Scientist: An exposed phenylalanine, on a strand between two nearby isoleucines, marks this site on the Streptococcus agalactiae protein Asp3.

The target sequence is: MILGECLVVKKRIQKVLWTDSSNVYLYGSTIKYLEHNRVFFENLRFSTGKTIKKWLSKTNFQANRTLPELTLLKPNHTYELVSKLTTVPEGCVIIQINFYNRQKEKIGFSIIRDHSSDFIVPDDTYFYDISLIGAGCISVEFCYLELFEVIETQEEKDGIELNSYVESSLPSELELIRTLIAFSKDKK

The starting minibinder, with two helices, is: QRLRLTARQLRIARRRARLVRRRYRDQQYLYYANGGGDEAEYRRIERNYRRDLEALVRFVRRLAQ

The two are predicted to dock like this:
């Protein structure tokens, strides 16, 4: 894309389909399975905050006789989730990725905005789910989700150290690590 | 021991820091949107953020090597 972002390579990991009624909110819902793996979900009395559909990266096969739908993701790596769906009213569904450790404690979540967002998988992540959550939603026509690994490289270094920040010019995002950074002298 | 980072390394670190901060903000937003008042959930959000910050520090140190 632009040169700064040309150092980002995206690798396709998985296309996620609705498939069937597993982990779908069924009570009072109308679900129509359409051509090309599209699915129409409608519930005129759907409560805000309830999960419409969930996909899992880990299941209890002995108890549920089901296989996980989601591939494993690498802890501390960056991914992008892209969504292809439409809603009534517009924008009434939240896509949330929940991360869990081996003790099944929720160690974080990320929200997918505007059909696409990047996220980092927390270091201690053992499994995750992706949840489609209603926020005033009447209906959803779902096509798919798509996962990409985002790889930011340092290749093509010319051996020229281009910049260090003077301390006063440090971007606000880097305040979190200010104490780690060697700053340029302000006499330069 | 302070790290000397190239401009590209700082850009990478900045991008990850932005994602760490966004996750914390999202967790806080939904906590208060749901009414708040759940001490266990509040502590979990703070603990998750601290863990993310520690991971960010480790990432930046590795990046500088």
């Amino acid at each position: 894309m632009i040169l700064g972002e040309c150092l980002v390579v995206k690798k396709r990991i998985q296309k996620v389909l609705w498939t069937d009624s597993s982990n779908v909110y069924l009570y009072g819902s109308t679900i129509k399975y359409l051509e090309h793996n599209r699915v129409f979900f409608e519930n005129l009395r759907f409560s805000t905050g309830k999960t419409i559909k969930k996909w899992l990266s880990k299941t209890n096969f002995q108890a549920n006789r089901t296989l996980p739908e989601l591939t494993l993701l690498k802890p501390n790596h960056t991914y992008e989730l892209v969504s292809k769906l439409t809603t009534v009213p517009e924008g009434c569904v939240i896509i949330q990725i929940n991360f869990y450790n081996r003790q099944k404690e929720k160690i974080g979540f990320s929200i997918i905005r505007d059909h696409s967002s990047d996220f980092i998988v927390p270091d201690d992540t053992y499994f995750y789910d992706i949840s489609l959550i209603g926020a005033g939603c009447i209906s959803v026509e779902f096509c798919y989700l798509e996962l990409f690994e985002v790889i930011e490289t340092q290749e093509e270094k010319d051996g020229i150290e281009l910049n260090s920040y003077v301390e006063s010019s440090l971007p606000s995002e880097l305040e979190l690590i200010r104490t780690l950074i060697a700053f340029s002298k302000d006499k330069k | 021991q302070r790290l000397r980072l190239t401009a590209r390394q700082l850009r990478i670190a900045r991008r990850r820091a932005r994602l760490v901060r966004r996750r914390y903000r999202d967790q806080q937003y939904l906590y208060y949107a749901n009414g708040g008042g759940d001490e266990a959930e509040y502590r979990r959000i703070e603990r998750n953020y601290r863990r993310d910050l520690e991971a960010l520090v480790r990432f930046v140190r590795r990046l500088a090597q």

Colleague: Bear in mind that every structure and outcome here is predicted, not measured.

Scientist: What does L30V do in helix 1?

Colleague: It ranks better and becomes the current lead. Leucine touches the target's Phe109 and Ile111, while valine keeps only Phe109. The smaller side chain may fit more comfortably, but the contacts alone don't explain the gain.

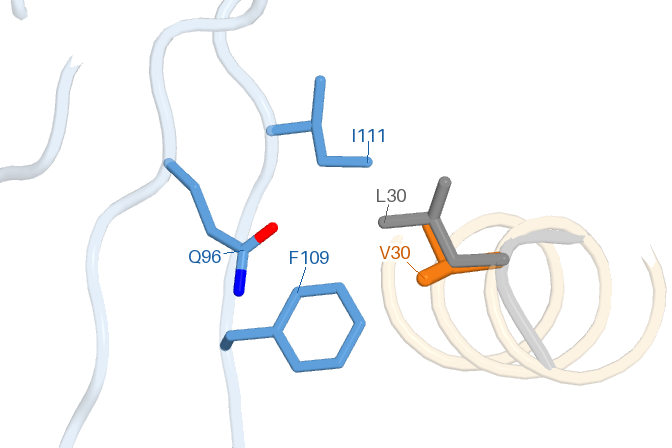
L30V beside target Phe109 and Ile111, with the old side chain gray, the new one orange and target residues blue. Here and below, any dashes link polar atoms that lie close in one sampled model; some don't hold up in repeat predictions, and the text doesn't count them.

Scientist: And L19Q+R23K, on the same helix?

Colleague: That ranks far worse, with no reliable placement of the binder. In the current lead, Leu19 rests against target Asp118 and Ile120, and Arg23 hydrogen-bonds to target Ser110 and the Ile120 backbone. Either added polarity or losing arginine's branched hydrogen-bonding group could be responsible.

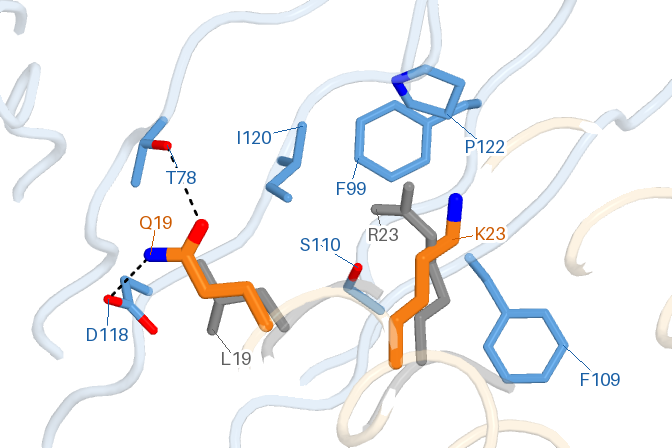
L19Q+R23K near target Phe109, Ser110, Asp118 and Ile120.

Scientist: What about L5F, in the N-terminal loop?

Colleague: It is predicted to be neutral and isn't kept. The backbone hydrogen bond to target Asn163 persists and the ring reaches Ile181, but binder Arg16 loses its bond to target Thr78.

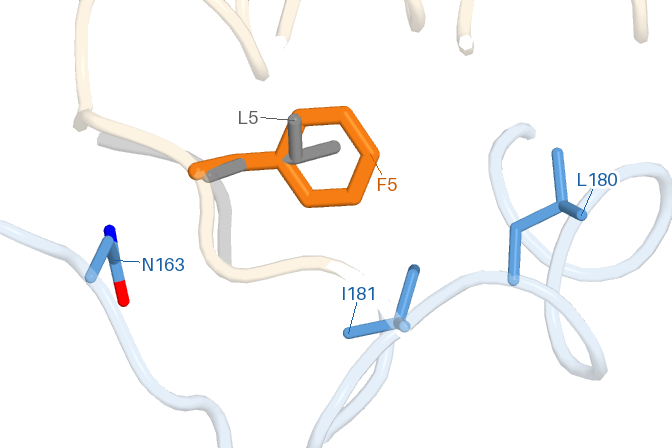
L5F beside target Asn163, Leu180 and Ile181.

Scientist: How does R11K+R23K+L53R fare, across both helices?

Colleague: It ranks lower. Lys23 keeps the bond to the target's Ile120 backbone but loses Ser110, Phe109 and Pro122, suggesting lysine cannot span that patch. Binder Lys11 only grazes target Glu5, and Arg53 puts a charge against target Leu176, so the cause may be shared.

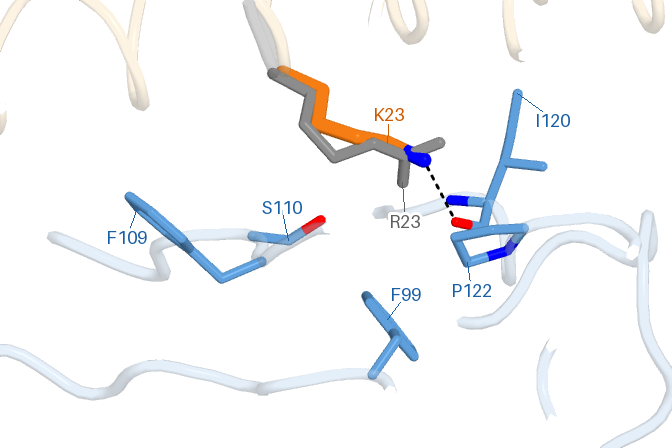
R23K among target Phe109, Ser110, Ile120 and Pro122.

Scientist: And R4D+Q27M?

Colleague: The design ranks far worse and has no dependable pose. Beforehand, loop Arg4 only brushes target Ala182, and Gln27 in helix 1 lies against target Phe109. Those contacts don't reveal whether the charge reversal or the lost amide matters more.

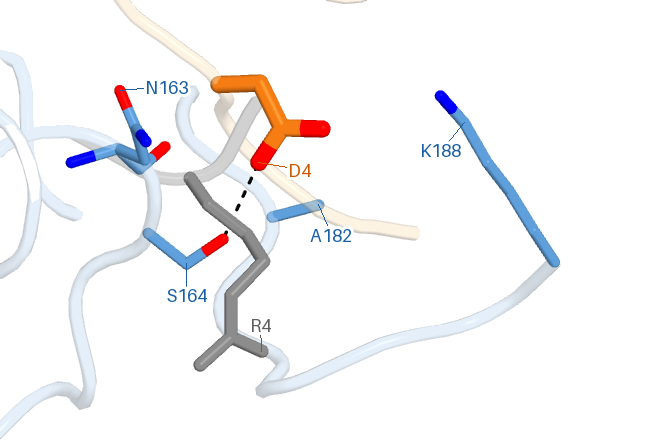
R4D near target Asn163, Ser164 and Ala182.

Scientist: What happens with L5N+A17R+R51Y?

Colleague: It ranks much lower. Asn5 loses the backbone bond to target Asn163, Arg17 meets target Glu173 as alanine does, and Tyr51 finds no lasting partner. Helix 2 also loses Leu56's hydrophobic contacts with target Leu176 and Ile177, which may add to the cost.

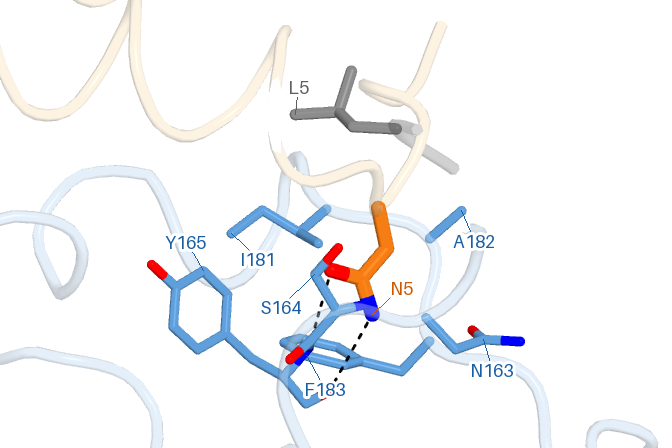
L5N near target Asn163, Tyr165 and Ile181.

Scientist: And the pair L5F+I12L?

Colleague: This ranks higher, and both mutations join L30V in the current lead. Phe5 again reaches target Ile181, while Leu12 in helix 1 keeps target Glu152 and adds Leu7. Binder Arg8 gains a bond to that leucine's backbone. Since L5F alone is neutral, moving the branch point at position 12 probably helps, alone or together with Phe5.

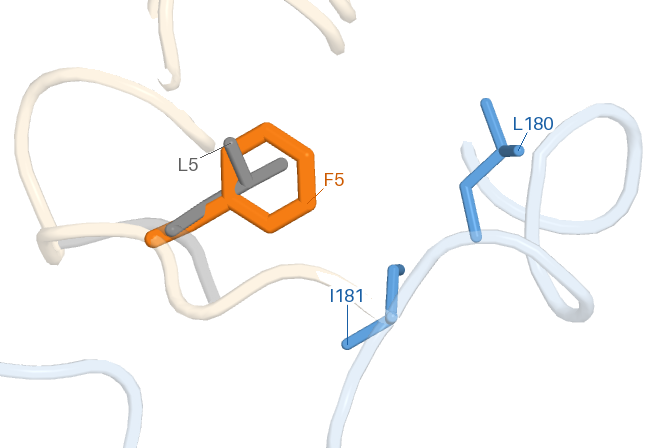
L5F beside target Leu180 and Ile181.

Scientist: What about F5R+A7L+L10M, where the loop enters helix 1?

Colleague: It is predicted to be strongly deleterious. The binder shifts, and positions 5 and 7 lose their backbone bonds to target Asn163 and Glu161. Met10 keeps target Tyr165 but drops leucine's contacts with Asn163 and Leu174. Together, the changes seem to unseat the N-terminal segment.

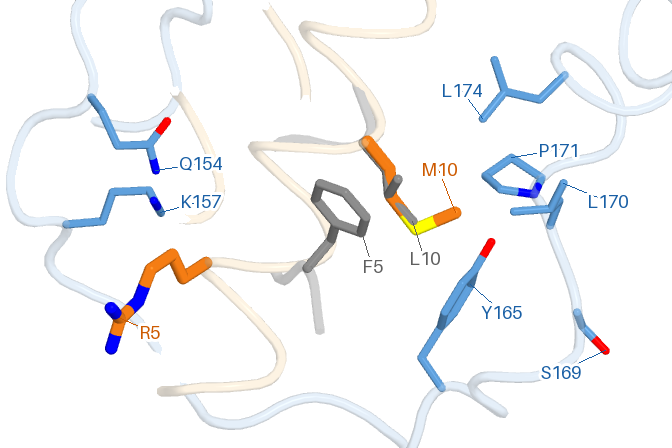
F5R+L10M near target Gln154, Tyr165 and Leu174, with the old binder laid onto the new pose.

Scientist: How does L3F+A55N compare?

Colleague: It ranks worse. Phe3 preserves the loop's backbone bonds to target Leu180 and Ala182. In helix 2, Asn55 presses on target Asp123, which alanine hardly reaches, and binder Arg58 loses its salt bridge to that aspartate, possibly through crowding.

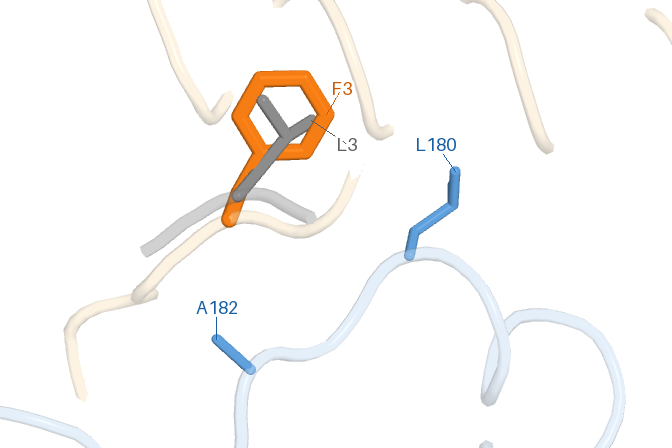
L3F beside target Leu180 and Ala182.

Scientist: And L3Q+L10I?

Colleague: It ranks about the same, so the current lead stays. Gln3 makes the same backbone bonds, which need no particular side chain. Ile10, still hydrophobic, retains target Asn163, Tyr165 and Leu174.

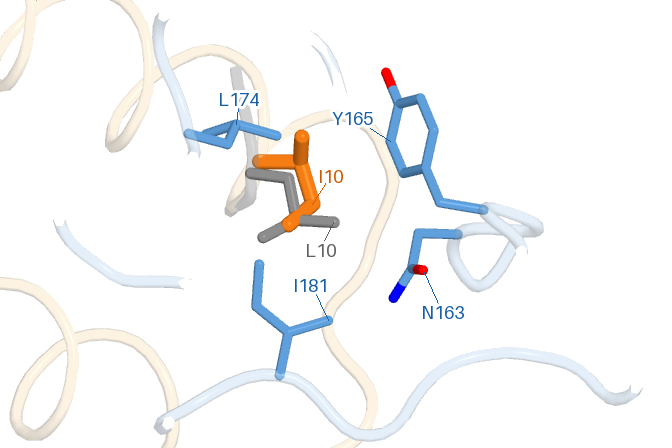
L10I among target Asn163, Tyr165 and Leu174.

Scientist: What does R14E+R16L do in helix 1?

Colleague: The pair is predicted to be deleterious, and the pose moves. Glu14 replaces a salt bridge to target Glu173 with a likely repulsion. Leu16 still touches target Ile120 but cannot supply arginine's hydrogen bonds to Asn76 or its salt bridge to Glu152.

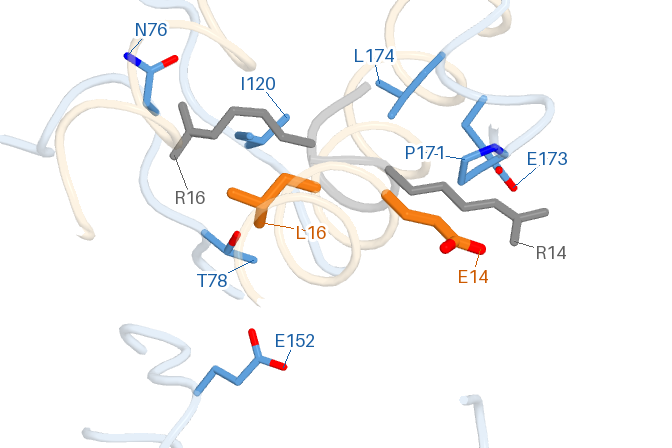
R14E+R16L near target Asn76, Ile120, Glu152 and Glu173.

Scientist: And R14M by itself?

Colleague: That is predicted to be neutral and isn't carried forward. Methionine covers target Pro171, Glu173 and Leu174 as arginine does, but without the salt bridge, so that bridge appears dispensable.

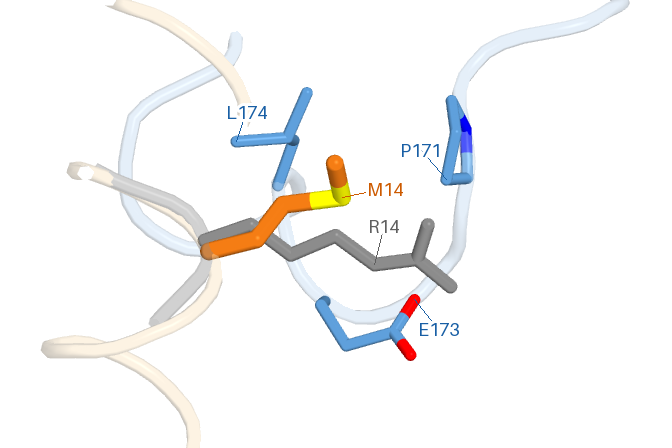
R14M beside target Pro171, Glu173 and Leu174.

Scientist: How about L19I+Q27L+L53G?

Colleague: It ranks far lower. Ile19 adds target Phe119 to its contacts and Leu27 stays on target Phe109, but Gly53 gives up target Leu176. Glycine removes a hydrophobic side chain and may loosen helix 2, though its effect isn't isolated.

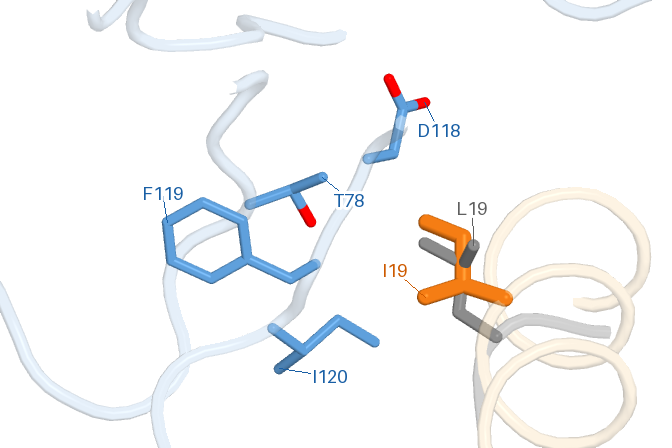
L19I beside target Asp118, Phe119 and Ile120.

Scientist: What comes of R8L+R16V?

Colleague: The design ranks far worse, without a trustworthy pose. In the current lead, Arg8 hydrogen-bonds to target Leu7 and Thr153, while Arg16 engages target Asn76 and Glu152. Nonpolar side chains cannot make those bonds, which plausibly explains the drop.

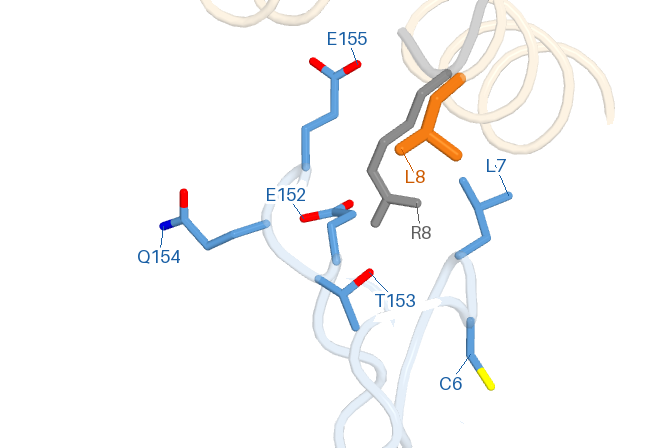
R8L near target Leu7, Thr153 and Glu155, with the variant laid onto the earlier design's pose.

Scientist: And A13G+R15Y?

Colleague: It ranks lower. Tyr15 removes a positive charge near target Lys10 and touches Thr78 and Val150, but trades the salt bridge with target Asp118 for a hydrogen bond. Gly13, like alanine, scarcely meets the target, yet may destabilize helix 1. Either could account for the result.

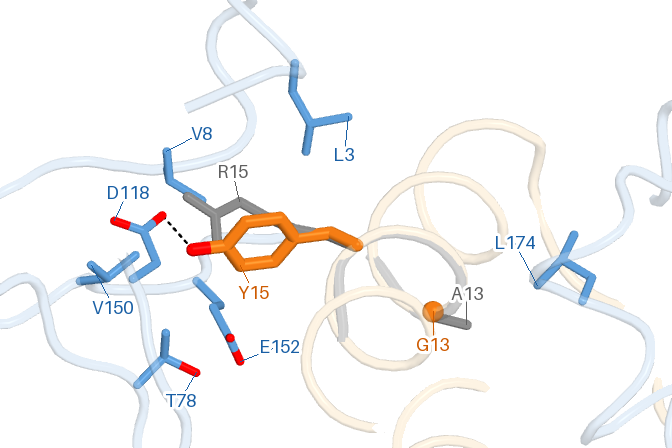
A13G+R15Y near target Thr78, Asp118, Val150 and Leu174.

Scientist: What about L3Y+R14A+N48W?

Colleague: It ranks better and becomes the current lead. In helix 2, Asn48 contacts only target Ile107, whereas tryptophan gives up a hydrogen bond there to lie across Lys106, Ile107, Gly108 and Phe109. Tyr3 keeps the loop's backbone bonds, and Ala14 touches target Glu173 without a salt bridge. The broad indole ring is a plausible contributor, but no design separates the three.

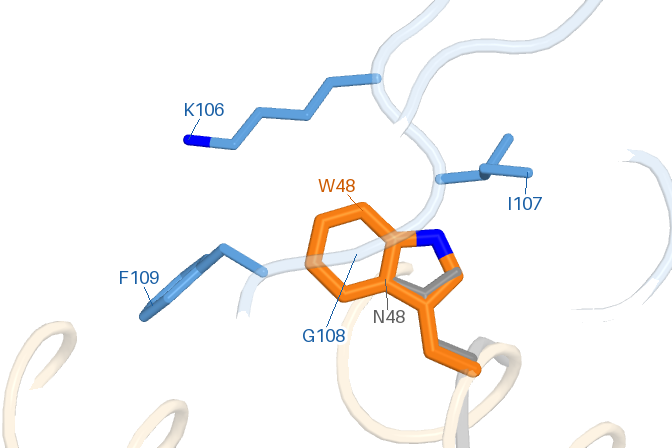
N48W beside target Lys106, Ile107, Gly108 and Phe109.

Scientist: And T6M, in the loop?

Colleague: It ranks about level and isn't adopted. Methionine keeps target Ile160 and adds Leu162, but binder Gln9 loses its hydrogen bond to target Gln154, so gains and losses may cancel.

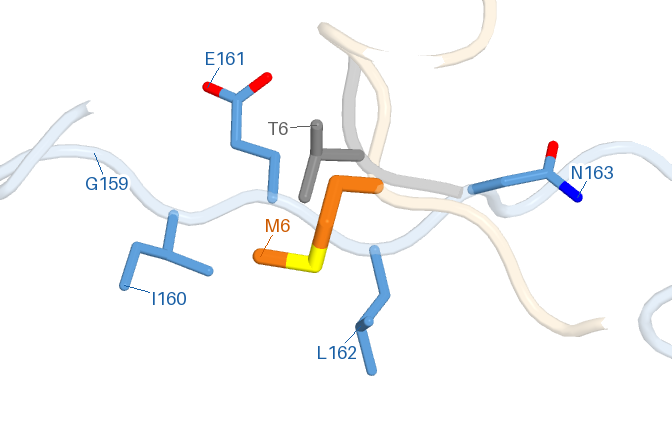
T6M beside target Ile160, Glu161 and Leu162.

Scientist: Which design ranks highest overall?

Colleague: The one carrying L3Y+L5F+I12L+R14A+L30V+N48W. It ranks far better than the start, and its interface is confidently predicted.

Its sequence is: QRYRFTARQLRLAARRARLVRRRYRDQQYVYYANGGGDEAEYRRIERWYRRDLEALVRFVRRLAQ

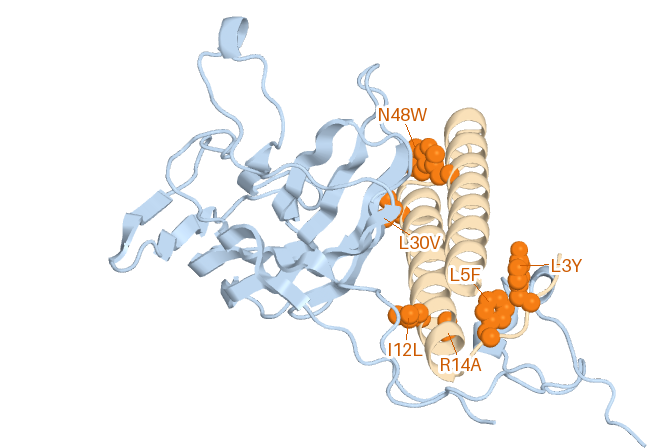
The final complex, with the target pale blue, the binder pale orange and side chains that differ from the start as orange spheres.

Scientist: So what does this target want from a binder?

Colleague: The predictions favor arginines along helix 1: Arg8 for the target's Leu7 and Thr153 backbone, Arg15 for its Asp118, Arg16 for its Asn76 and Glu152, and Arg23 for its Ser110 and Ile120. Every design replacing one ranks lower, though always alongside other mutations.

Around target Phe109, they favor a compact valine at binder position 30 and, less certainly, a broad aromatic at 48. Hydrophobic side chains suit positions 10, 12 and 19, as well as 53 and 56, which face the target's Leu176 and Ile177. The binder's loop pairs with the target through its backbone, with position 3 accepting varied side chains and position 5 faring best as leucine or phenylalanine. Position 14 needs no positive charge.

Judging from combined mutations, the things to avoid are glycine in the helices, polar residues at position 5, acidic residues at 4 or facing target Glu173, and changes that break the loop's backbone pairing.